Mutating a nanobody against a flagellar FlbD family protein

The target is a flagellar FlbD family protein from Actinomycetota: MITVTRRNGTTFALNPDLIERVEATPDTVVTLVSGTKYVVAESVDDIVAKVCHFRAAVLTASTSPHAAPAPPVRLHSISTTTER

The starting nanobody, numbered sequentially along its chain: QVQLVESGGGLVQAGGSLRLSCAASRSDVNIFLMGWYRQAPGKQRELVADIYEEGETDYADSVKGRFTIARDNAKNTAYLQMNSLKPEDTAVYYCNAFSDEHPSEELWGQGTQVTVSS

Structure prediction before any mutation:
Amino acid sequence: MITVTRRNGTTFALNPDLIERVEATPDTVVTLVSGTKYVVAESVDDIVAKVCHFRAAVLTASTSPHAAPAPPVRLHSISTTTER
Amino acid sequence: QVQLVESGGGLVQAGGSLRLSCAASRSDVNIFLMGWYRQAPGKQRELVADIYEEGETDYADSVKGRFTIARDNAKNTAYLQMNSLKPEDTAVYYCNAFSDEHPSEELWGQGTQVTVSS
Repeated sequence: MITVTRRNGTTFALNPDLIERVEATPDTVVTLVSGTKYVVAESVDDIVAKVCHFRAAVLTASTSPHAAPAPPVRLHSISTTTER
Repeated sequence: QVQLVESGGGLVQAGGSLRLSCAASRSDVNIFLMGWYRQAPGKQRELVADIYEEGETDYADSVKGRFTIARDNAKNTAYLQMNSLKPEDTAVYYCNAFSDEHPSEELWGQGTQVTVSS
């Protein structure tokens, strides 16, 4: 999970595996694979850094060589079960 | 080419109510977020309320419990019900929106004056 900030300053946790794209000009819009959109206070670079840091933290917390990165295939499976 | 048309402002006594409307000029585009900012003379613009197309709402702390935002997705129109108005609510209220067509591009109305007399 990464923390993002609404326009009113309140925060929520977002599953970065559900992010389809992040766009800015001038406000940052996060589009989820479901089609849902959020306007957030963080810049595109901030979101990219947060996702990168999250992935690095997951890897660092793992002590096993078998603890692979989240498989990309699971994102495709989500699209076949239910709309989020 | 999408324009926001604002209405419903005016002069009201303290404790009174007003309802602002903001309608997008096109109904054939999806507006995923609509809301209001306000700006009093000599002050910075502040978010008042916003509403996503799915119904999620956010409010500034200063208006919680007094203002209610709603929308009619079929008309691409948002409404701000302002109750228990105070002189400090006096400002120009600007409608703001985001469309799926250009999701990174903010749309702004011309603003409507709200004046609350004591």

All structures and binding outcomes here are computed predictions, not experimental measurements.

The first variant makes F32V and L33P in CDR1. The starting nanobody has no reliable placement on the target, so neither Phe32 nor Leu33 has known partners. When the pair is introduced, predicted binding is weakened. The placement stays uncertain, leaving no contacts to explain why, and the starting design remains the current lead.

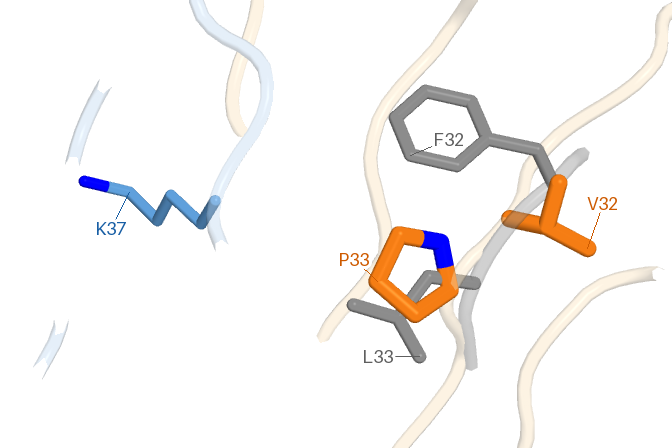
F32V and L33P with target Lys37, the old binder laid onto the new pose, with old side chains gray, new ones orange and target residues blue. These views use one predicted model apiece and draw its polar contacts as dashes; the description keeps to bonds found in a majority of the models.

H102Y replaces a CDR3 histidine whose partners are likewise unknown. This mutation raises predicted affinity greatly and is carried forward. The nanobody now has a defined position, with Tyr102 against target Arg21 and Glu23. The larger ring probably offers a better surface for these long side chains to lie on.

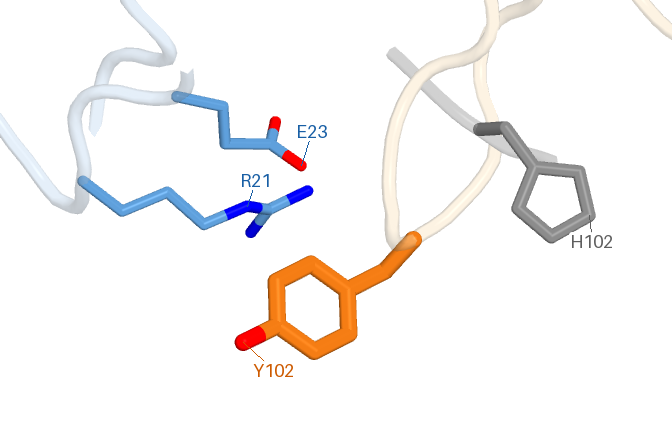
H102Y with target Arg21 and Glu23, the old binder laid onto the new pose.

E106G removes a CDR3 side chain that lies against target Thr25 and Asp27, hydrogen bonding to Thr25 and the Asp27 backbone despite sharing Asp27's charge. For this variant, modelled binding deteriorates sharply. The docking becomes uncertain, suggesting that the glutamate's hold on this loop outweighs any repulsion.

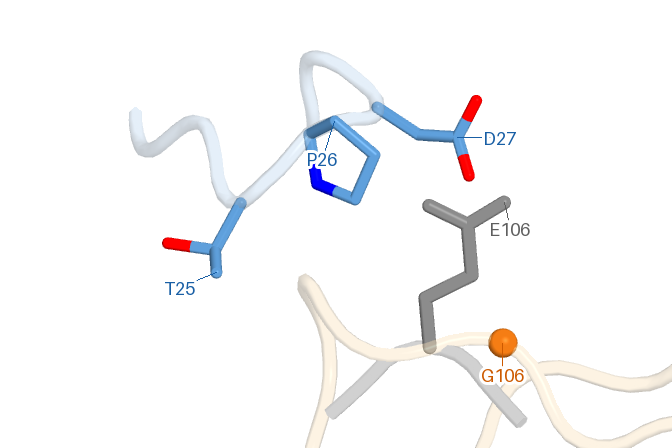
E106G with target Thr25, Pro26 and Asp27.

F98I changes a CDR3 ring that rests on target Asp27, Val29 and Val39. The variant shows poorer predicted binding. Ile98 only grazes target Arg7, Thr25, Asp27 and Val39. Binder Tyr59 gains a backbone hydrogen bond to target Asn8, but Tyr102 leaves target Arg21 and Ser104 loses its bonds to target Glu23. A smaller, branched side chain apparently seats CDR3 less well.

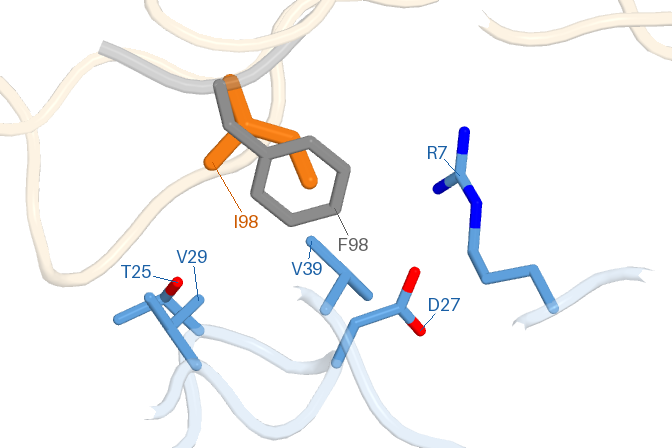
F98I with target Arg7, Thr25, Asp27, Val29 and Val39.

F98W puts a larger ring on the same three target residues. In the prediction, it seems strongly unfavorable to binding. Trp98 keeps those partners and adds target Thr25, which binder Pro103 and Ser104 now also reach. However, binder Glu106 loses Thr25 and its bond to the target's Asp27 backbone. The extra bulk probably displaces it.

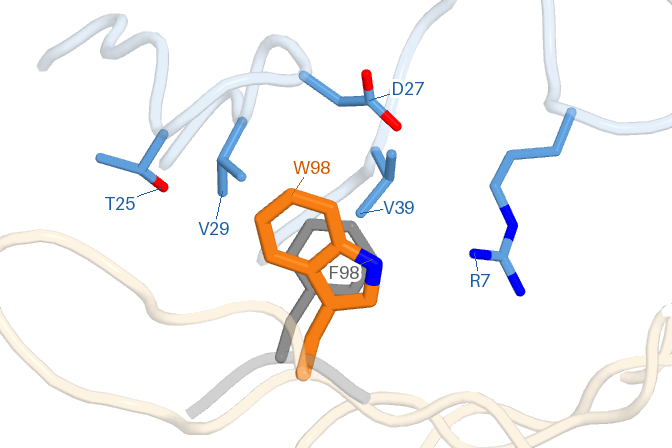
F98W with target Arg7, Thr25, Asp27, Val29 and Val39.

F32Y adds a hydroxyl to the CDR1 ring that sits against target Val29, Lys37 and Val39. When it enters the current lead, predicted binding is greatly weakened. No dependable pose remains. This largely nonpolar patch may lack the room or the hydrogen bond partner that a hydroxyl needs.

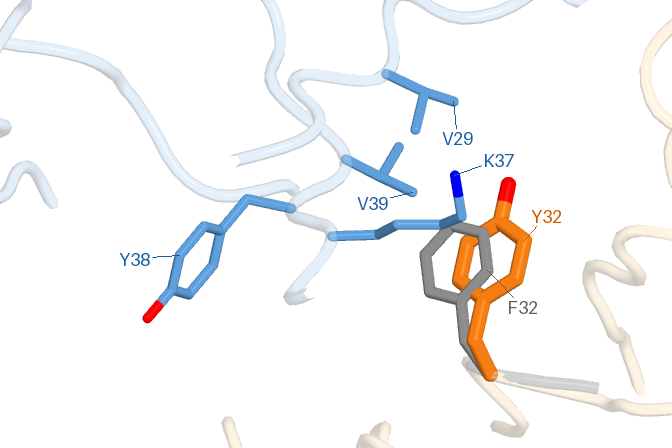
F32Y with target Val29, Lys37, Tyr38 and Val39.

S99I and S104T come together in CDR3. Ser99 has no consistent partner, while Ser104 touches target Val29 and hydrogen bonds to target Lys37 and Glu23, the latter through its backbone too. The pair raises predicted affinity and joins the current lead. Thr104 keeps all those contacts and adds target Thr25, while Ile99 has no lasting contact and binder Phe32 slips off target Val29. Threonine's extra methyl may improve the fit, or isoleucine may shape the loop; their effects cannot be separated here.

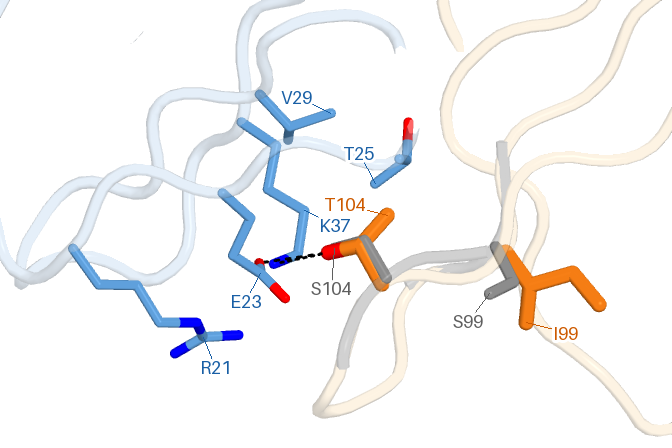
S104T and S99I with target Arg21, Glu23, Thr25, Val29 and Lys37.

Y52F is paired with F98S. In CDR2, Tyr52 lies against target Tyr38 and hydrogen bonds to the target's Val39 backbone, while Phe98 covers target Asp27, Val29 and Val39. For this variant, computed binding falls steeply. The model cannot place it reliably. Losing either the hydroxyl at 52 or the ring at 98 could be responsible.

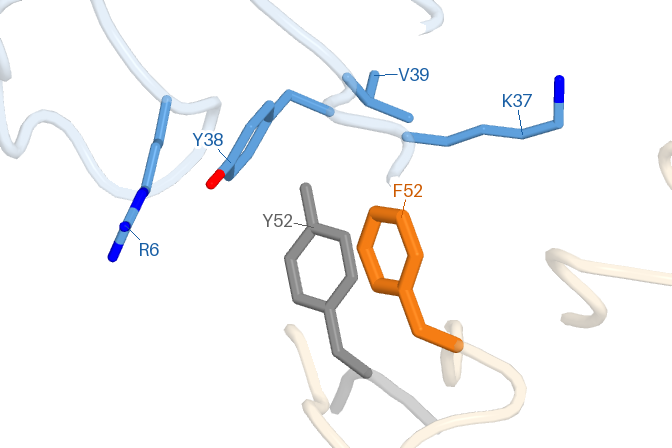
Y52F with target Arg6, Lys37, Tyr38 and Val39.

E105R reverses the charge of a CDR3 residue with no regular target partner. The variant shows better predicted binding and becomes the current lead. Arg105 has no regular partner either, so contacts do not explain the gain. It might favor the loop's bound shape or reduce repulsion from target Glu23 and Asp27 at a distance.

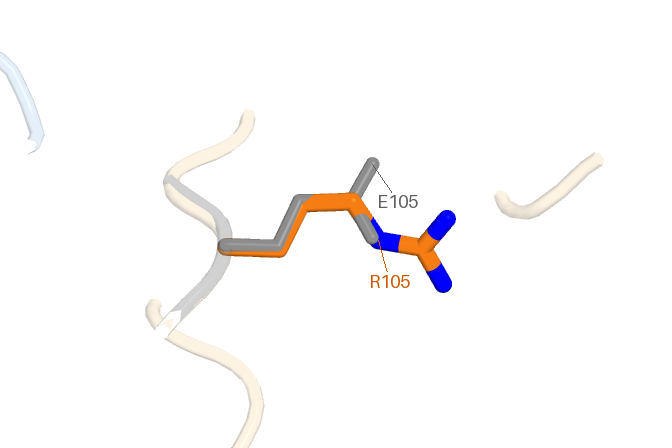
E105R, with no target residue close enough to be drawn.

F32Y returns alongside E56R. Phe32 now touches target Lys37 and Val39, and Glu56 in CDR2 forms a salt bridge with target Arg6. The combination appears highly unfavorable to modelled binding. The pose is again uncertain. Arg56 would face a like charge, but F32Y was already very costly alone, so the share of E56R is unknown.

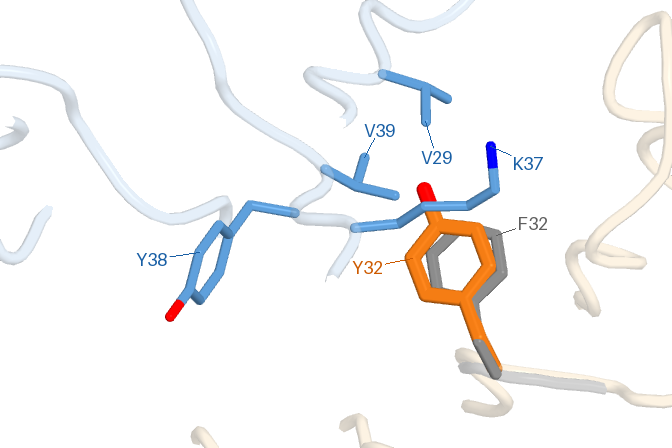
F32Y with target Val29, Lys37, Tyr38 and Val39, the variant laid onto the earlier design's pose.

L33Q and Y102Q replace the leucine on target Val39 and the tyrosine on target Arg21 and Glu23. When both are introduced, predicted binding is much weaker. Gln33 still touches Val39, and Gln102 keeps only Arg21. A polar amide is probably a poor substitute for a nonpolar side chain or a broad ring, though either mutation could dominate.

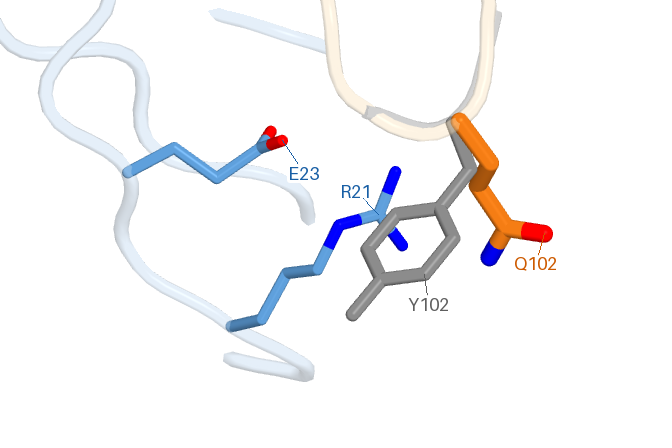
Y102Q with target Arg21 and Glu23.

E106D shortens by one carbon the acid that bonds to target Thr25 and the Asp27 backbone. This lowers predicted affinity sharply. Asp106 loses the hydrogen bonds and packing but stays near Asp27's negative charge. It seemingly keeps the repulsion without the reach to compensate.

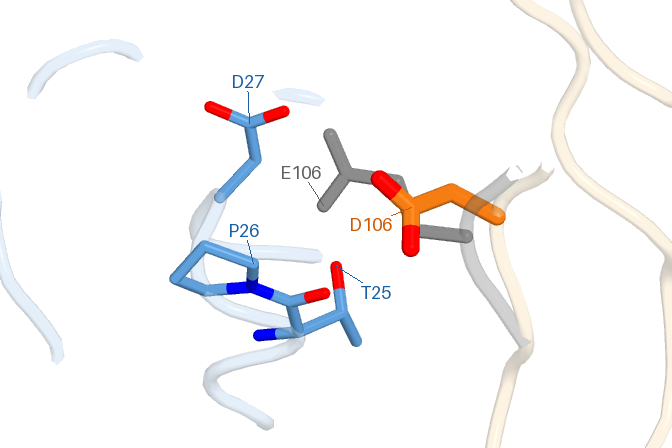
E106D with target Thr25, Pro26 and Asp27.

D50W and T104S alter the CDR2 aspartate that pairs with target Arg7 and the threonine that contacts target Glu23, Thr25, Val29 and Lys37. For this variant, binding is expected to deteriorate greatly. Trp50 lies against target Arg6, with the Arg7 salt bridge gone. Binder Asp58 trades its salt bridge to Arg6 for a hydrogen bond to target Asn8, and Ser104 loses only Thr25. The broken charge pairs are a plausible cause, but neither mutation is tested alone.

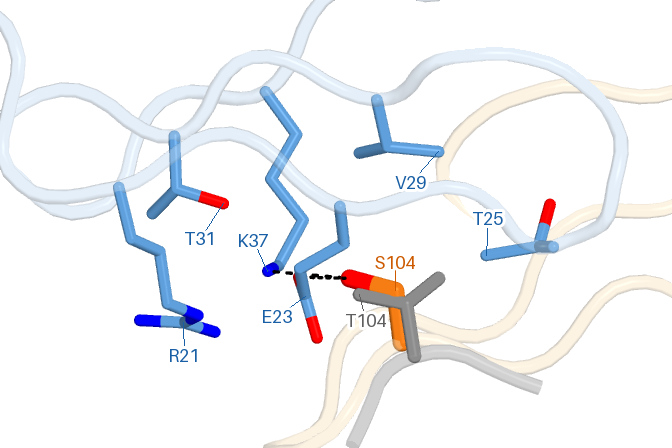
T104S with target Arg21, Glu23, Thr25, Val29, Thr31 and Lys37.

E106P puts proline in place of the glutamate holding target Thr25 and Asp27. The variant shows poorer predicted binding, though the drop is smaller than with glycine or aspartate. Pro106 touches Thr25 without hydrogen bonding, and binder Thr104 loses that target residue. Keeping some packing while shedding the charge may soften the loss.

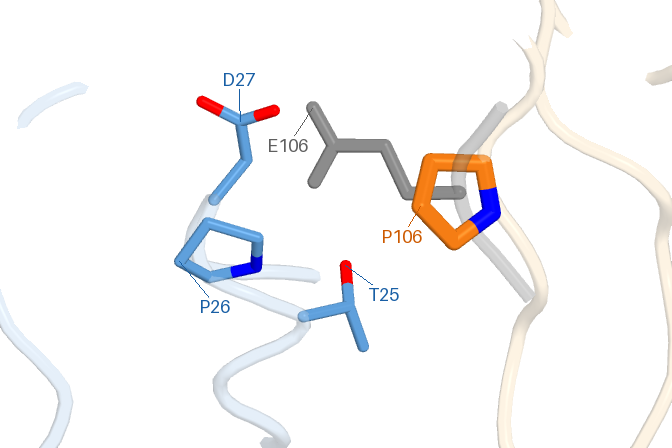
E106P with target Thr25, Pro26 and Asp27.

L33M and Y52W change the leucine on target Val39 and the tyrosine that touches target Tyr38 and bonds to the Val39 backbone. Together they appear very unfavorable to predicted binding. Met33 keeps Val39 and adds target Arg7, while Trp52 lies on target Lys37 and Tyr38 without the hydrogen bond. The added packing may not make up for that bond, although methionine could also contribute to the loss.

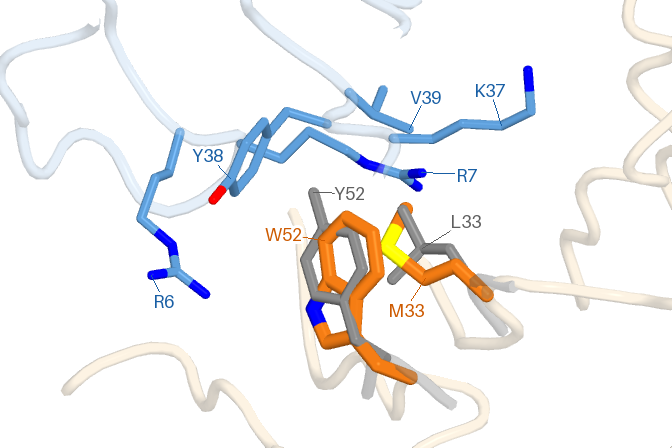
Y52W and L33M with target Arg6, Arg7, Lys37, Tyr38 and Val39.

D58N and D100N neutralize two aspartates. Asp58 in CDR2 touches target Asn8 and forms a salt bridge with target Arg6, and Asp100 in CDR3 forms one with target Lys37. When both enter the current lead, predicted binding is improved, and they are kept. Asn58 still touches Asn8 and Asn100 still touches Lys37, but both salt bridges disappear, so the contacts do not explain the gain. Those bridges may have been redundant, since binder Glu56 also pairs with Arg6 and Thr104 bonds to Lys37.

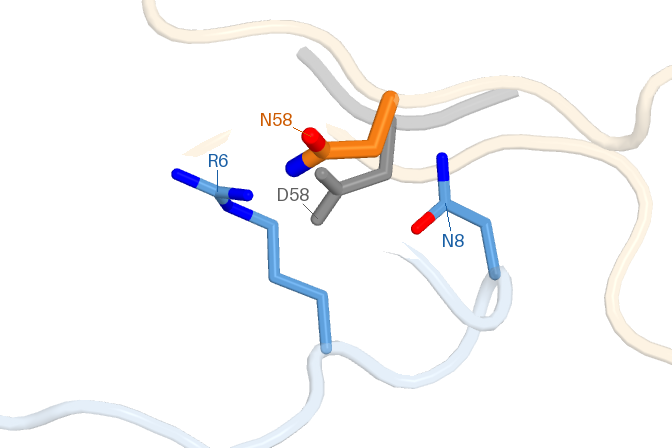
D58N with target Arg6 and Asn8.

F32R and Y59E replace the ring on target Lys37 and Val39 and a CDR2 tyrosine whose backbone now bonds to target Asn8. The pair lowers computed affinity greatly. No trustworthy pose is left. Arg32 would bring a positive charge beside Lys37 and the nonpolar Val39, a likely mismatch, though Glu59 may share the blame.

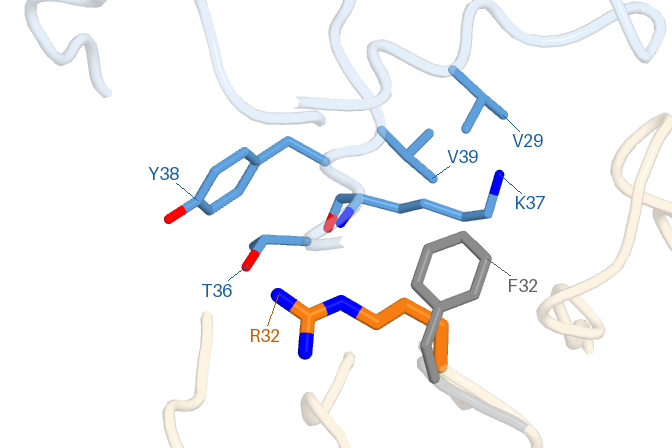
F32R with target Val29, Thr36, Lys37, Tyr38 and Val39, the variant laid onto the earlier design's pose.

Y52H and E106R change the tyrosine on target Tyr38 and Val39 and the glutamate on target Thr25 and Asp27. For this variant, predicted binding drops steeply. His52 keeps Tyr38 but bonds to the target's Lys37 backbone instead of Val39. Arg106 touches target Pro26 and forms a salt bridge with Asp27, giving up the glutamate's hydrogen bonds. Binder Phe32, Tyr37 and Phe98 gain contacts, but Phe98 leaves target Val29 and Thr104 leaves target Thr25. The new charge pair apparently cannot offset the combined disruption.

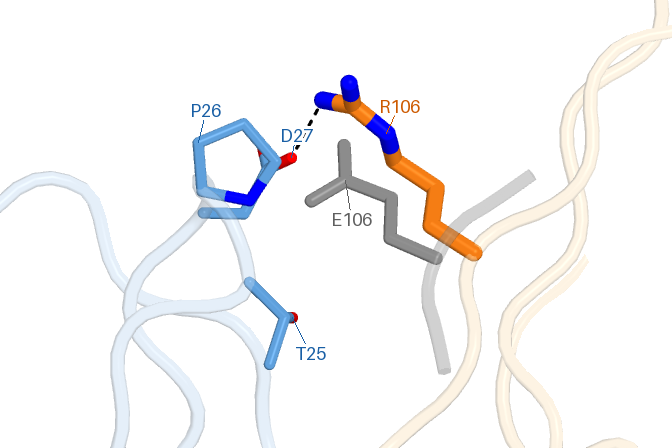
E106R with target Thr25, Pro26 and Asp27.

The best design overall carries D58N, S99I, D100N, H102Y, S104T and E105R. It has a confidently modelled interface and is predicted to bind far better than the start.

Its sequence is: QVQLVESGGGLVQAGGSLRLSCAASRSDVNIFLMGWYRQAPGKQRELVADIYEEGETNYADSVKGRFTIARDNAKNTAYLQMNSLKPEDTAVYYCNAFINEYPTRELWGQGTQVTVSS

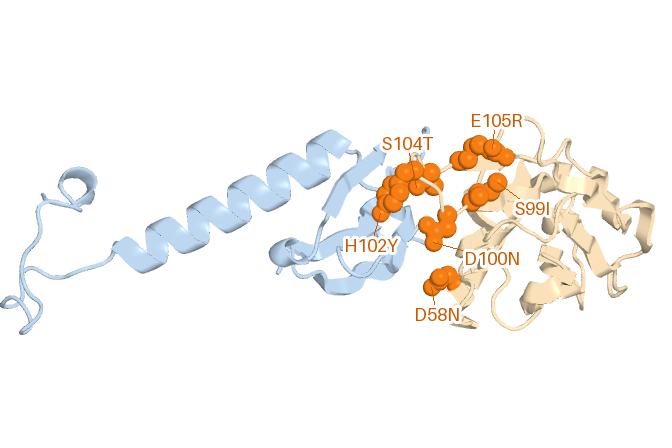
The whole final complex, with the target pale blue, the binder pale orange and side chains that differ from the start as orange spheres.

Against the strand surface around target Val29, Lys37 and Val39, the predictions favor closely fitted nonpolar side chains: binder Phe32, Leu33 and Phe98. Avoid a hydroxyl at 32, and either shrinking or enlarging the ring at 98. They also favor binder Tyr102 on target Arg21, and a small hydroxyl side chain such as Thr104 between target Glu23 and Lys37.

Hydrogen bonds to the target backbone also seem valuable. Binder Glu106, which reaches the loop at target Thr25 and Asp27, outperforms glycine, aspartate and proline. Binder Tyr52, which bonds to target Val39, is worth keeping too, though it was changed only alongside other mutations. The same caveat applies to binder Asp50 and Glu56, the acids facing target Arg7 and Arg6.

Finally, the predictions do not reward every charge pair. They favor neutral asparagines at binder positions 58 and 100 taken together, and arginine at 105 even without a direct contact. Avoid trading well-placed hydrogen bonds for extra bulk or a new salt bridge.